# Recognition of a charged helical surface by a nanobody

A protein surface crowded with arginine, lysine and carboxylate side chains poses a chemical dilemma. Its charges offer salt bridges, but water already solvates them well, and a binder must make up for the water it displaces. The target here, a DNA glycosylase/AP lyase H2TH DNA-binding domain-containing protein from Actinomycetota, presented such a surface of helices and loops to a 116-residue nanobody.

Target sequence: MDQARLAGVGNLIADEALWKAGLDPRRPASSLTTAETRRLHRHLRAVVSDLLERGGSHLGDLLAARVPGGRCPRDGEPLARDQVGGRTTWWCPRHQR

Starting nanobody: QVQLVESGGGLVQPGGRLRLSCAASGFTLRIDEMQWYRQSPGTERELVAAIWIKDGDADYGDSVKGRFTISRDNAKTTVYLEMNSLKPEDTATYYCSALTPRRFYWGRGTQVTVSS

All structures and effects on binding came from computational prediction, and none was measured. Residues are numbered sequentially along each chain, without an antibody numbering scheme. Every substitution was made in the binder, and each mutant was compared with the baseline, the best design up to that point.

## The binder loops around target R39 and R42

W52Y+D55G changed two CDR2 residues: W52 lay against target R42, H43 and A46, and D55 formed a salt bridge with R42. The mutant was predicted to be less able to bind the target. No reliable pose emerged, but losing a carboxylate and shrinking the ring probably loosened the hold on R42.

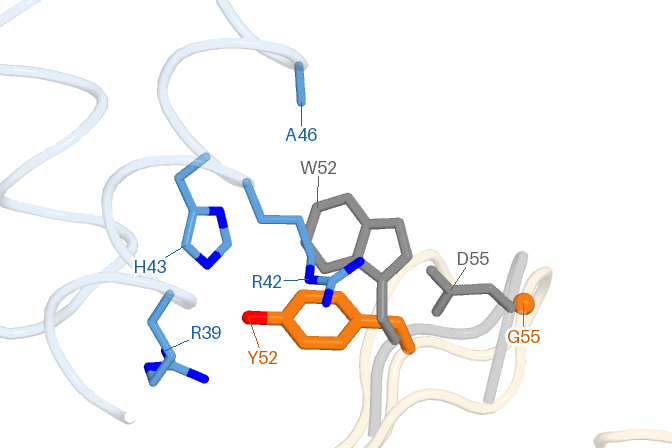
W52Y+D55G beside target R39, R42, H43 and A46, with old side chains gray, new ones orange and target residues blue. In every panel, a dashed line is a polar contact in that particular model; the discussion ignores those that don't recur across predictions.

E33N+R103H involved separate patches. In CDR1, E33 paired with target R39 and hydrogen-bonded to H43, while in CDR3, R103 paired with target D61. The combination was likely a severe setback. The mutant could not be placed with confidence, and the loss of either ion pair might have been responsible.

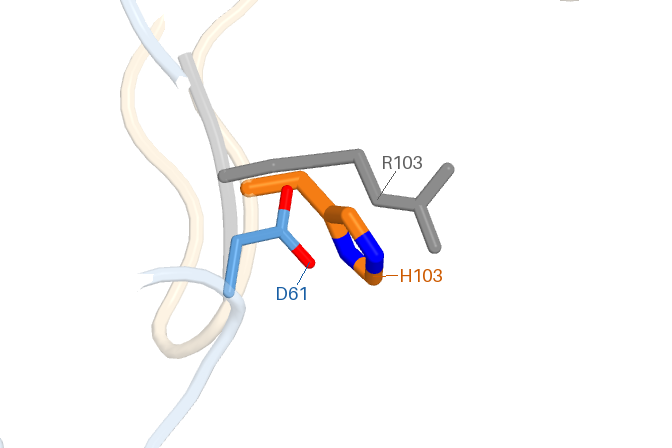
R103H near target D61, with the mutant overlaid on the earlier pose.

E33H+T100E replaced the same glutamate along with T100 of CDR3, which only grazed target K20. Binding was expected to fall far below the baseline. The binding geometry was uncertain, but an acid added in CDR3 apparently could not make up for the one withdrawn from target R39.

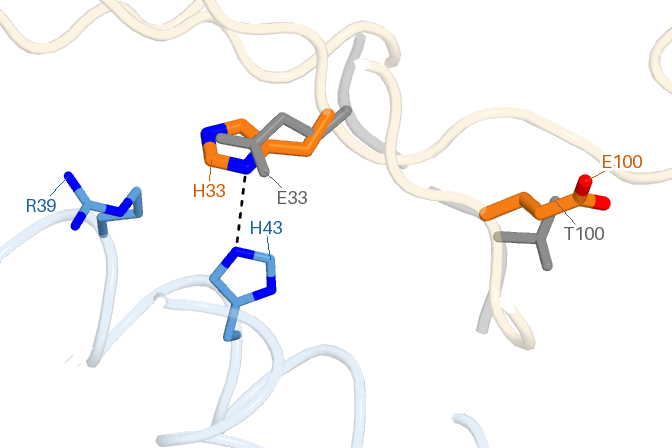
E33H+T100E with target R39 and H43.

E33Y+D57G combined a ring at position 33 with removal of the CDR2 aspartate that bridged to target R38 and R42. Against the baseline, this mutant lost heavily on predicted affinity. It gave no dependable pose. Loss of E33 was now common to three poor mutants, which implicated it without isolating it.

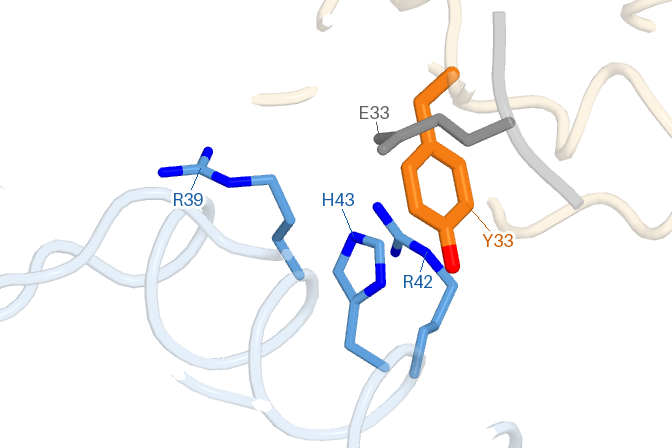
E33Y among target R39, R42 and H43.

D55E+L99E lengthened the acid paired with target R42 and put a charge in place of the CDR3 leucine resting on target K20. Here the substitutions sharply lowered computed binding. No trustworthy structure resulted. Although glutamate can pair with lysine, the useful contact may have been a nonpolar one with the hydrocarbon stem of K20; the longer acid at 55 may also have fitted poorly.

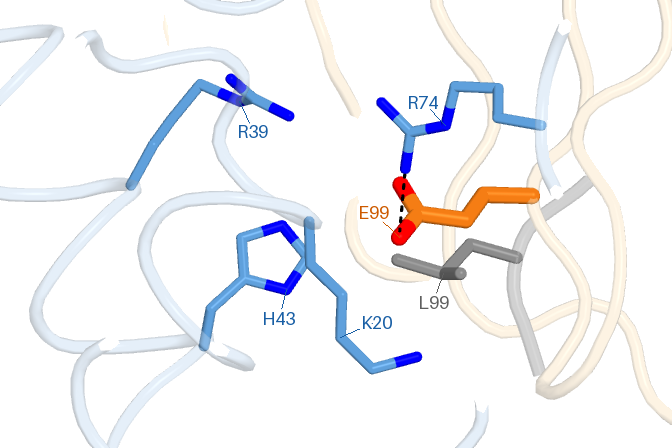
L99E with target K20, R39, H43 and R74.

R30K+D32N made conservative changes in CDR1, where R30 brushed target A46 and E53, and D32 brushed A46. The mutant was dropped, with weaker predicted binding. Its pose was unresolved, and such faint original contacts did not explain the decline.

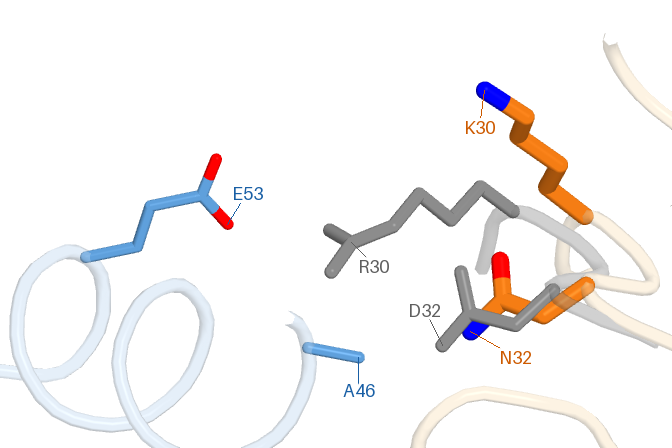
R30K+D32N near target A46 and E53.

## CDR2 and the helix at target R38

D57Y alone replaced the aspartate that formed salt bridges with target R38 and R42. The mutant was predicted to be far better able to bind, and it became the baseline. Y57 lay against both arginines. An aromatic ring can contact flat guanidinium groups and their aliphatic stems while costing less to desolvate than a carboxylate, which plausibly outweighed the lost ion pairs.

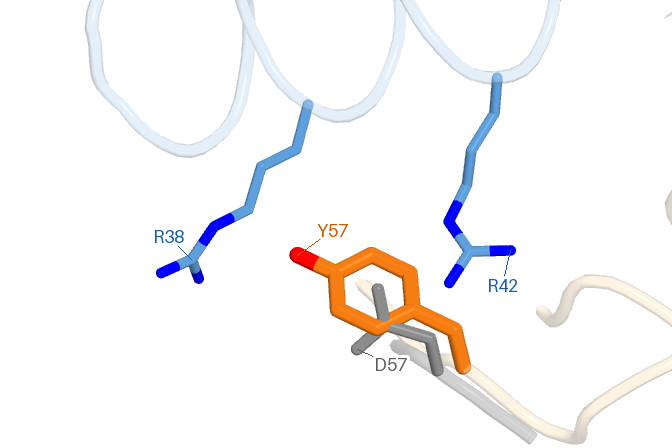
D57Y beside target R38 and R42.

D32H+D59Y, made with Y57 in place, exchanged two peripheral acids: D32 lightly touched target A46, and D59 skimmed target A35 and R39. This was likely a major setback. No convincing pose was found, and the sparse contacts of the old residues offered no explanation.

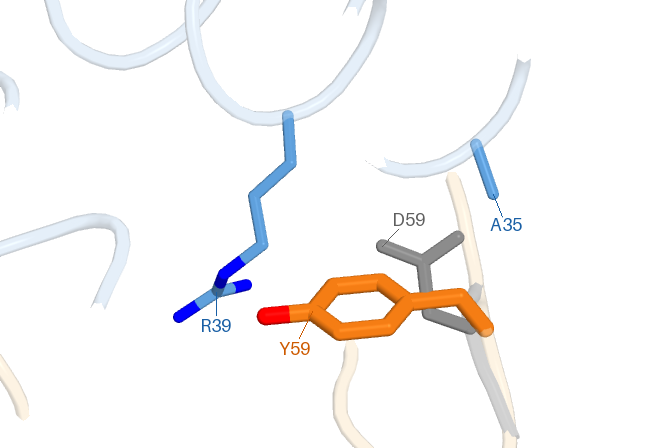
D59Y near target A35 and R39, with the mutant overlaid on the earlier pose.

## CDR3 and CDR1 around target K20, D50 and D61

L99N+T100E changed the leucine lying on target K20 and the threonine just within reach of it. Binding was expected to decrease steeply relative to the baseline. The complex could not be modelled reliably. As with L99E, a polar group had replaced a nonpolar contact, although T100E had also appeared in an earlier poor mutant.

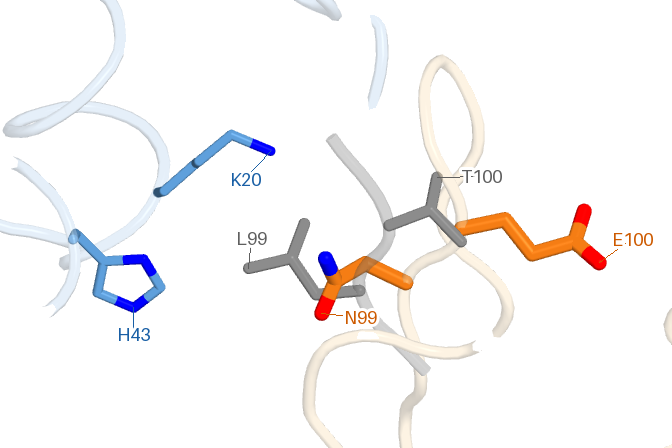
L99N+T100E with target K20 and H43.

R102L replaced a CDR3 arginine that hydrogen-bonded to the backbone of target L59, lay against G60, and held D61 through both a salt bridge and a main-chain hydrogen bond. The mutant lost to the baseline on predicted affinity by a wide margin. Its placement was uncertain, but leucine could supply neither the charge nor the side-chain hydrogen bonds that this target loop seemed to require.

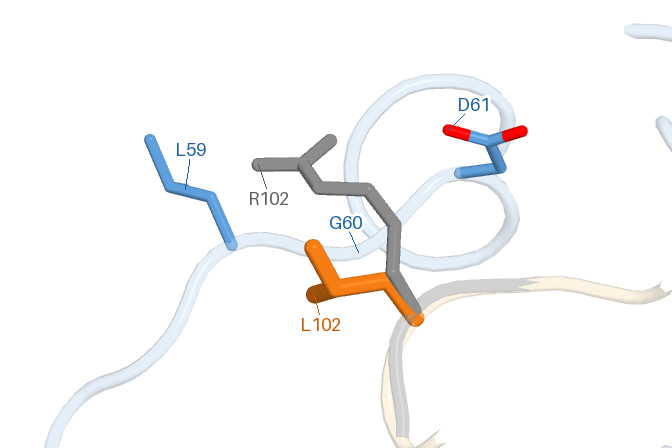
R102L at target L59, G60 and D61, with the mutant overlaid on the earlier pose.

L99Y+P101V altered two partners of target K20. L99 rested on it, while P101 hydrogen-bonded to it through the backbone and also touched target D50. Together the substitutions greatly lowered modelled binding. Y99 reached target W19, K20 and H43 and bonded to the K20 backbone, and V101 kept the proline's contacts. Elsewhere, however, binder R102 lost its salt bridge to target D61 and approached the like charge of R54. Binder E44 lost its pairing with target R94, and binder F104 left target W19 while gaining a backbone bond to D61. Local gains apparently came at the expense of the wider fit.

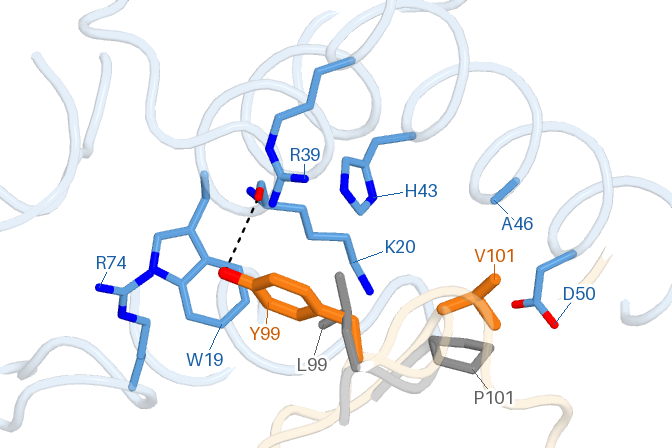
L99Y+P101V among target W19, K20, H43 and D50.

D32W+P101H put aromatic rings in place of the aspartate near target A46 and the proline at target K20 and D50. The mutant was predicted to be much less able to bind. W32 covered target K20, A46 and D50, but H101 traded the proline's contacts for target R54, and binder R102 came away from target G60. Proline may have been needed to maintain the shape of CDR3.

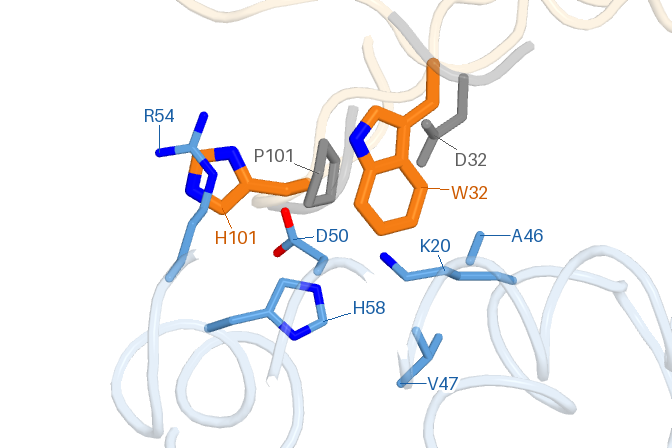
D32W+P101H with target K20, A46, D50 and R54.

R30K+Y57D changed R30, which in this baseline paired with target D50, and removed the ring lying on target R38 and R42. It was likely a large step backward. D57 recovered its salt bridges, yet the pose shifted, K30 found no stable partner, and binder R102 lost its ion pair with target D61. This agreed with a preference for a ring at 57, though R30K may have shared the blame.

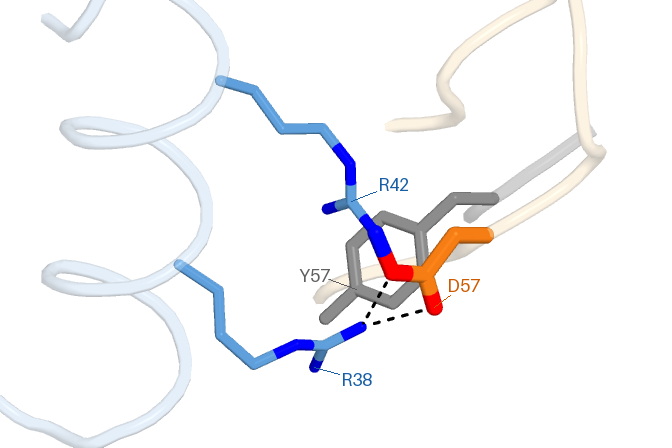
Y57D beside target R38 and R42.

D32H+F104W replaced the aspartate at the edge of target A46 and enlarged the CDR3 ring seated against target W19, K20 and R74. Binding was expected to increase, and both substitutions entered the baseline. H32 lay against target A46 and D50 and hydrogen-bonded to D50, while W104 kept the phenylalanine's partners. Exchanging an acid for a hydrogen-bond donor near a carboxylate made chemical sense, as did a broader ring, but their contributions could not be separated.

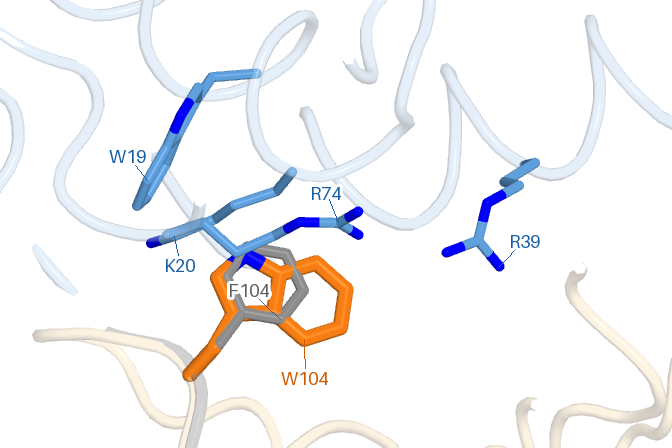
F104W with target W19, K20, R39 and R74.

## The surroundings of target R39

Y57H+D59Y changed the tyrosine that now hydrogen-bonded to target R38 and leaned on R42, together with an aspartate that had no persistent contact. The mutant won on predicted affinity and became the baseline. H57 kept a ring against both arginines, and Y59 spread over target A35, E36 and R39. Binder E33 also settled against target R39 and H43, although binder R30 lost its salt bridge to target D50. Broader coverage of the helix probably helped. H32 and Y59 had fared badly together alongside Y57 and F104, so their value seemed to depend on the surrounding sequence.

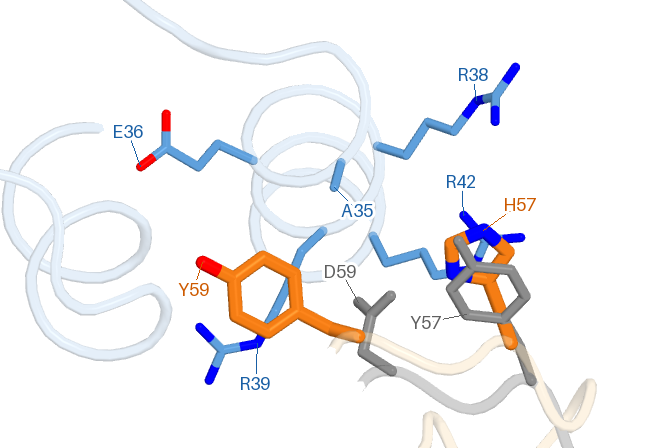
Y57H+D59Y along target A35, E36, R38, R39 and R42.

A50D placed an acid at a CDR2 position whose alanine scarcely reached target R39. This single substitution strongly lowered computed binding. The new aspartate did form a salt bridge with R39, but binder E33 lost its close packing against target R39 and H43, as did binder H32 against target D50. The added carboxylate may have competed with E33 for an arginine that was already engaged.

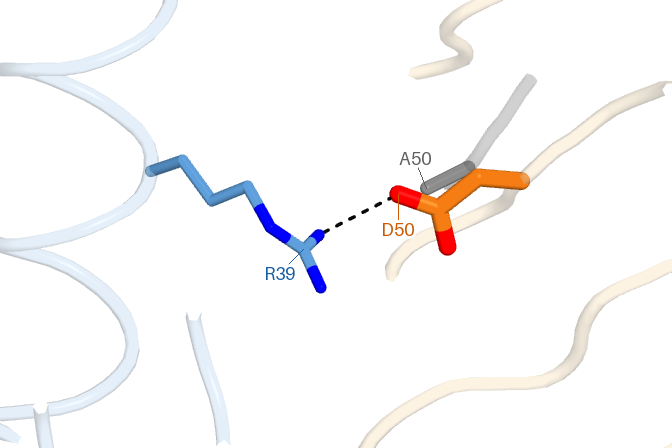
A50D beside target R39.

Y59H+L99F reduced the ring covering target A35, E36 and R39 and enlarged the residue on target K20. The mutant was discarded, its predicted binding far weaker. H59 no longer reached A35, while F99 added target H43 and binder E44 touched target R94. Binder P101 lost its backbone bond to K20, and binder R102 lost its main-chain bond and salt bridge to target D61. As with tyrosine, a ring at 99 may have displaced CDR3.

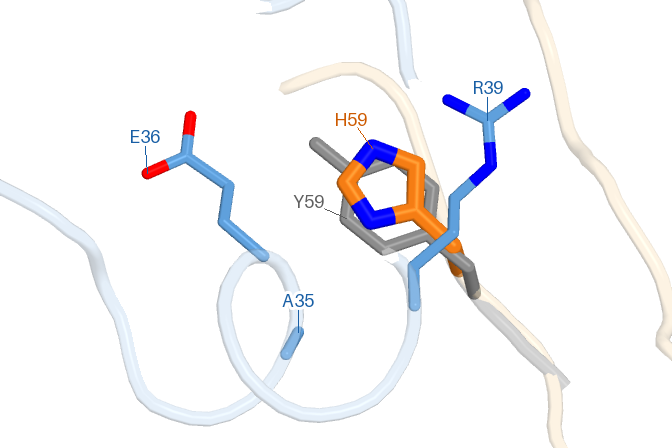
Y59H with target A35, E36 and R39.

E33P removed only the glutamate that lay against target R39 and H43, pairing with the first and hydrogen-bonding to the second. The mutant was predicted to be far less able to bind. It had no credible pose, like every other mutant lacking E33. The missing carboxylate was the simplest common cause, though proline could also have distorted the backbone.

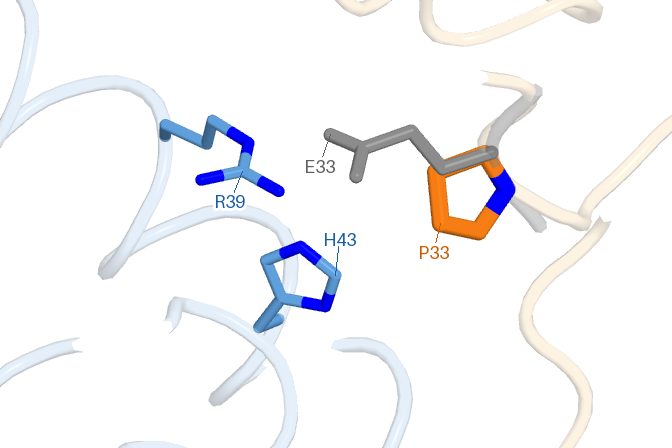
E33P at target R39 and H43, with the mutant overlaid on the earlier pose.

## CDR3 at target W19 and K20

P101N+W104M replaced the proline contacting target K20 and D50 and the tryptophan against target W19, K20 and R74. The pair was likely a serious setback. No secure pose was obtained, and exchanging two rigid rings for flexible side chains may have cost both loop order and contact surface.

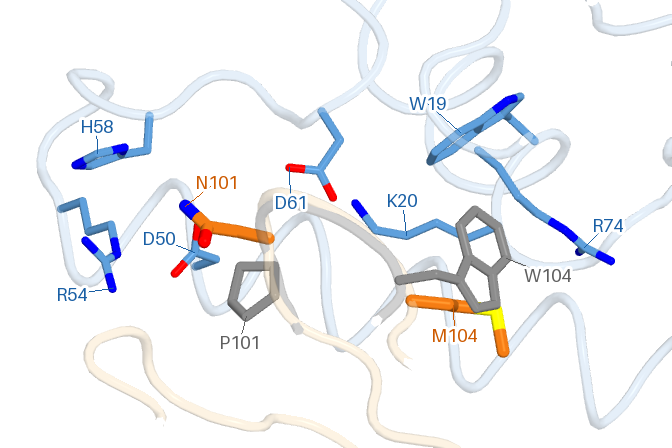
P101N+W104M among target W19, K20, D50 and R74.

## The interface as a whole

The best design carried D32H+D57H+D59Y+F104W. It was predicted to bind far better than the starting nanobody, and its interface was modelled with confidence.

Final nanobody: QVQLVESGGGLVQPGGRLRLSCAASGFTLRIHEMQWYRQSPGTERELVAAIWIKDGHAYYGDSVKGRFTISRDNAKTTVYLEMNSLKPEDTATYYCSALTPRRWYWGRGTQVTVSS

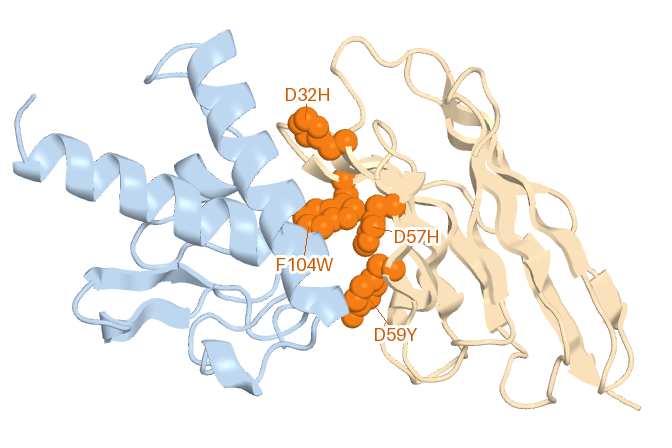
The final complex, with the target pale blue, the binder pale orange and side chains that differ from the start as orange spheres.

Along the target's arginine-rich helix, the predictions favored a few well-placed acids among aromatic rings. Binder E33 served target R39 and H43, and binder D55 served target R42. Around them lay W52, a tyrosine or histidine at 57 and, in the final context, Y59 and H32. In CDR3, the predictions favored leucine at 99, proline at 101 and a large aromatic residue at 104 around target K20, with arginines at 102 and 103 facing target D61. Single substitutions supported the preferences at 33, 57 and 102, whereas the others rested on paired changes. Framework Y37, E44, R45 and W106 contacted the target loops at R74, D75 and R97 but were never varied.

The predictions disfavored removing E33 or R102, replacing P101, putting a polar or aromatic residue at 99, and adding an acid at binder position 50. On this charged surface, a new salt bridge or extra contact was of little predicted use when it disturbed the contacts around target R39 or D61.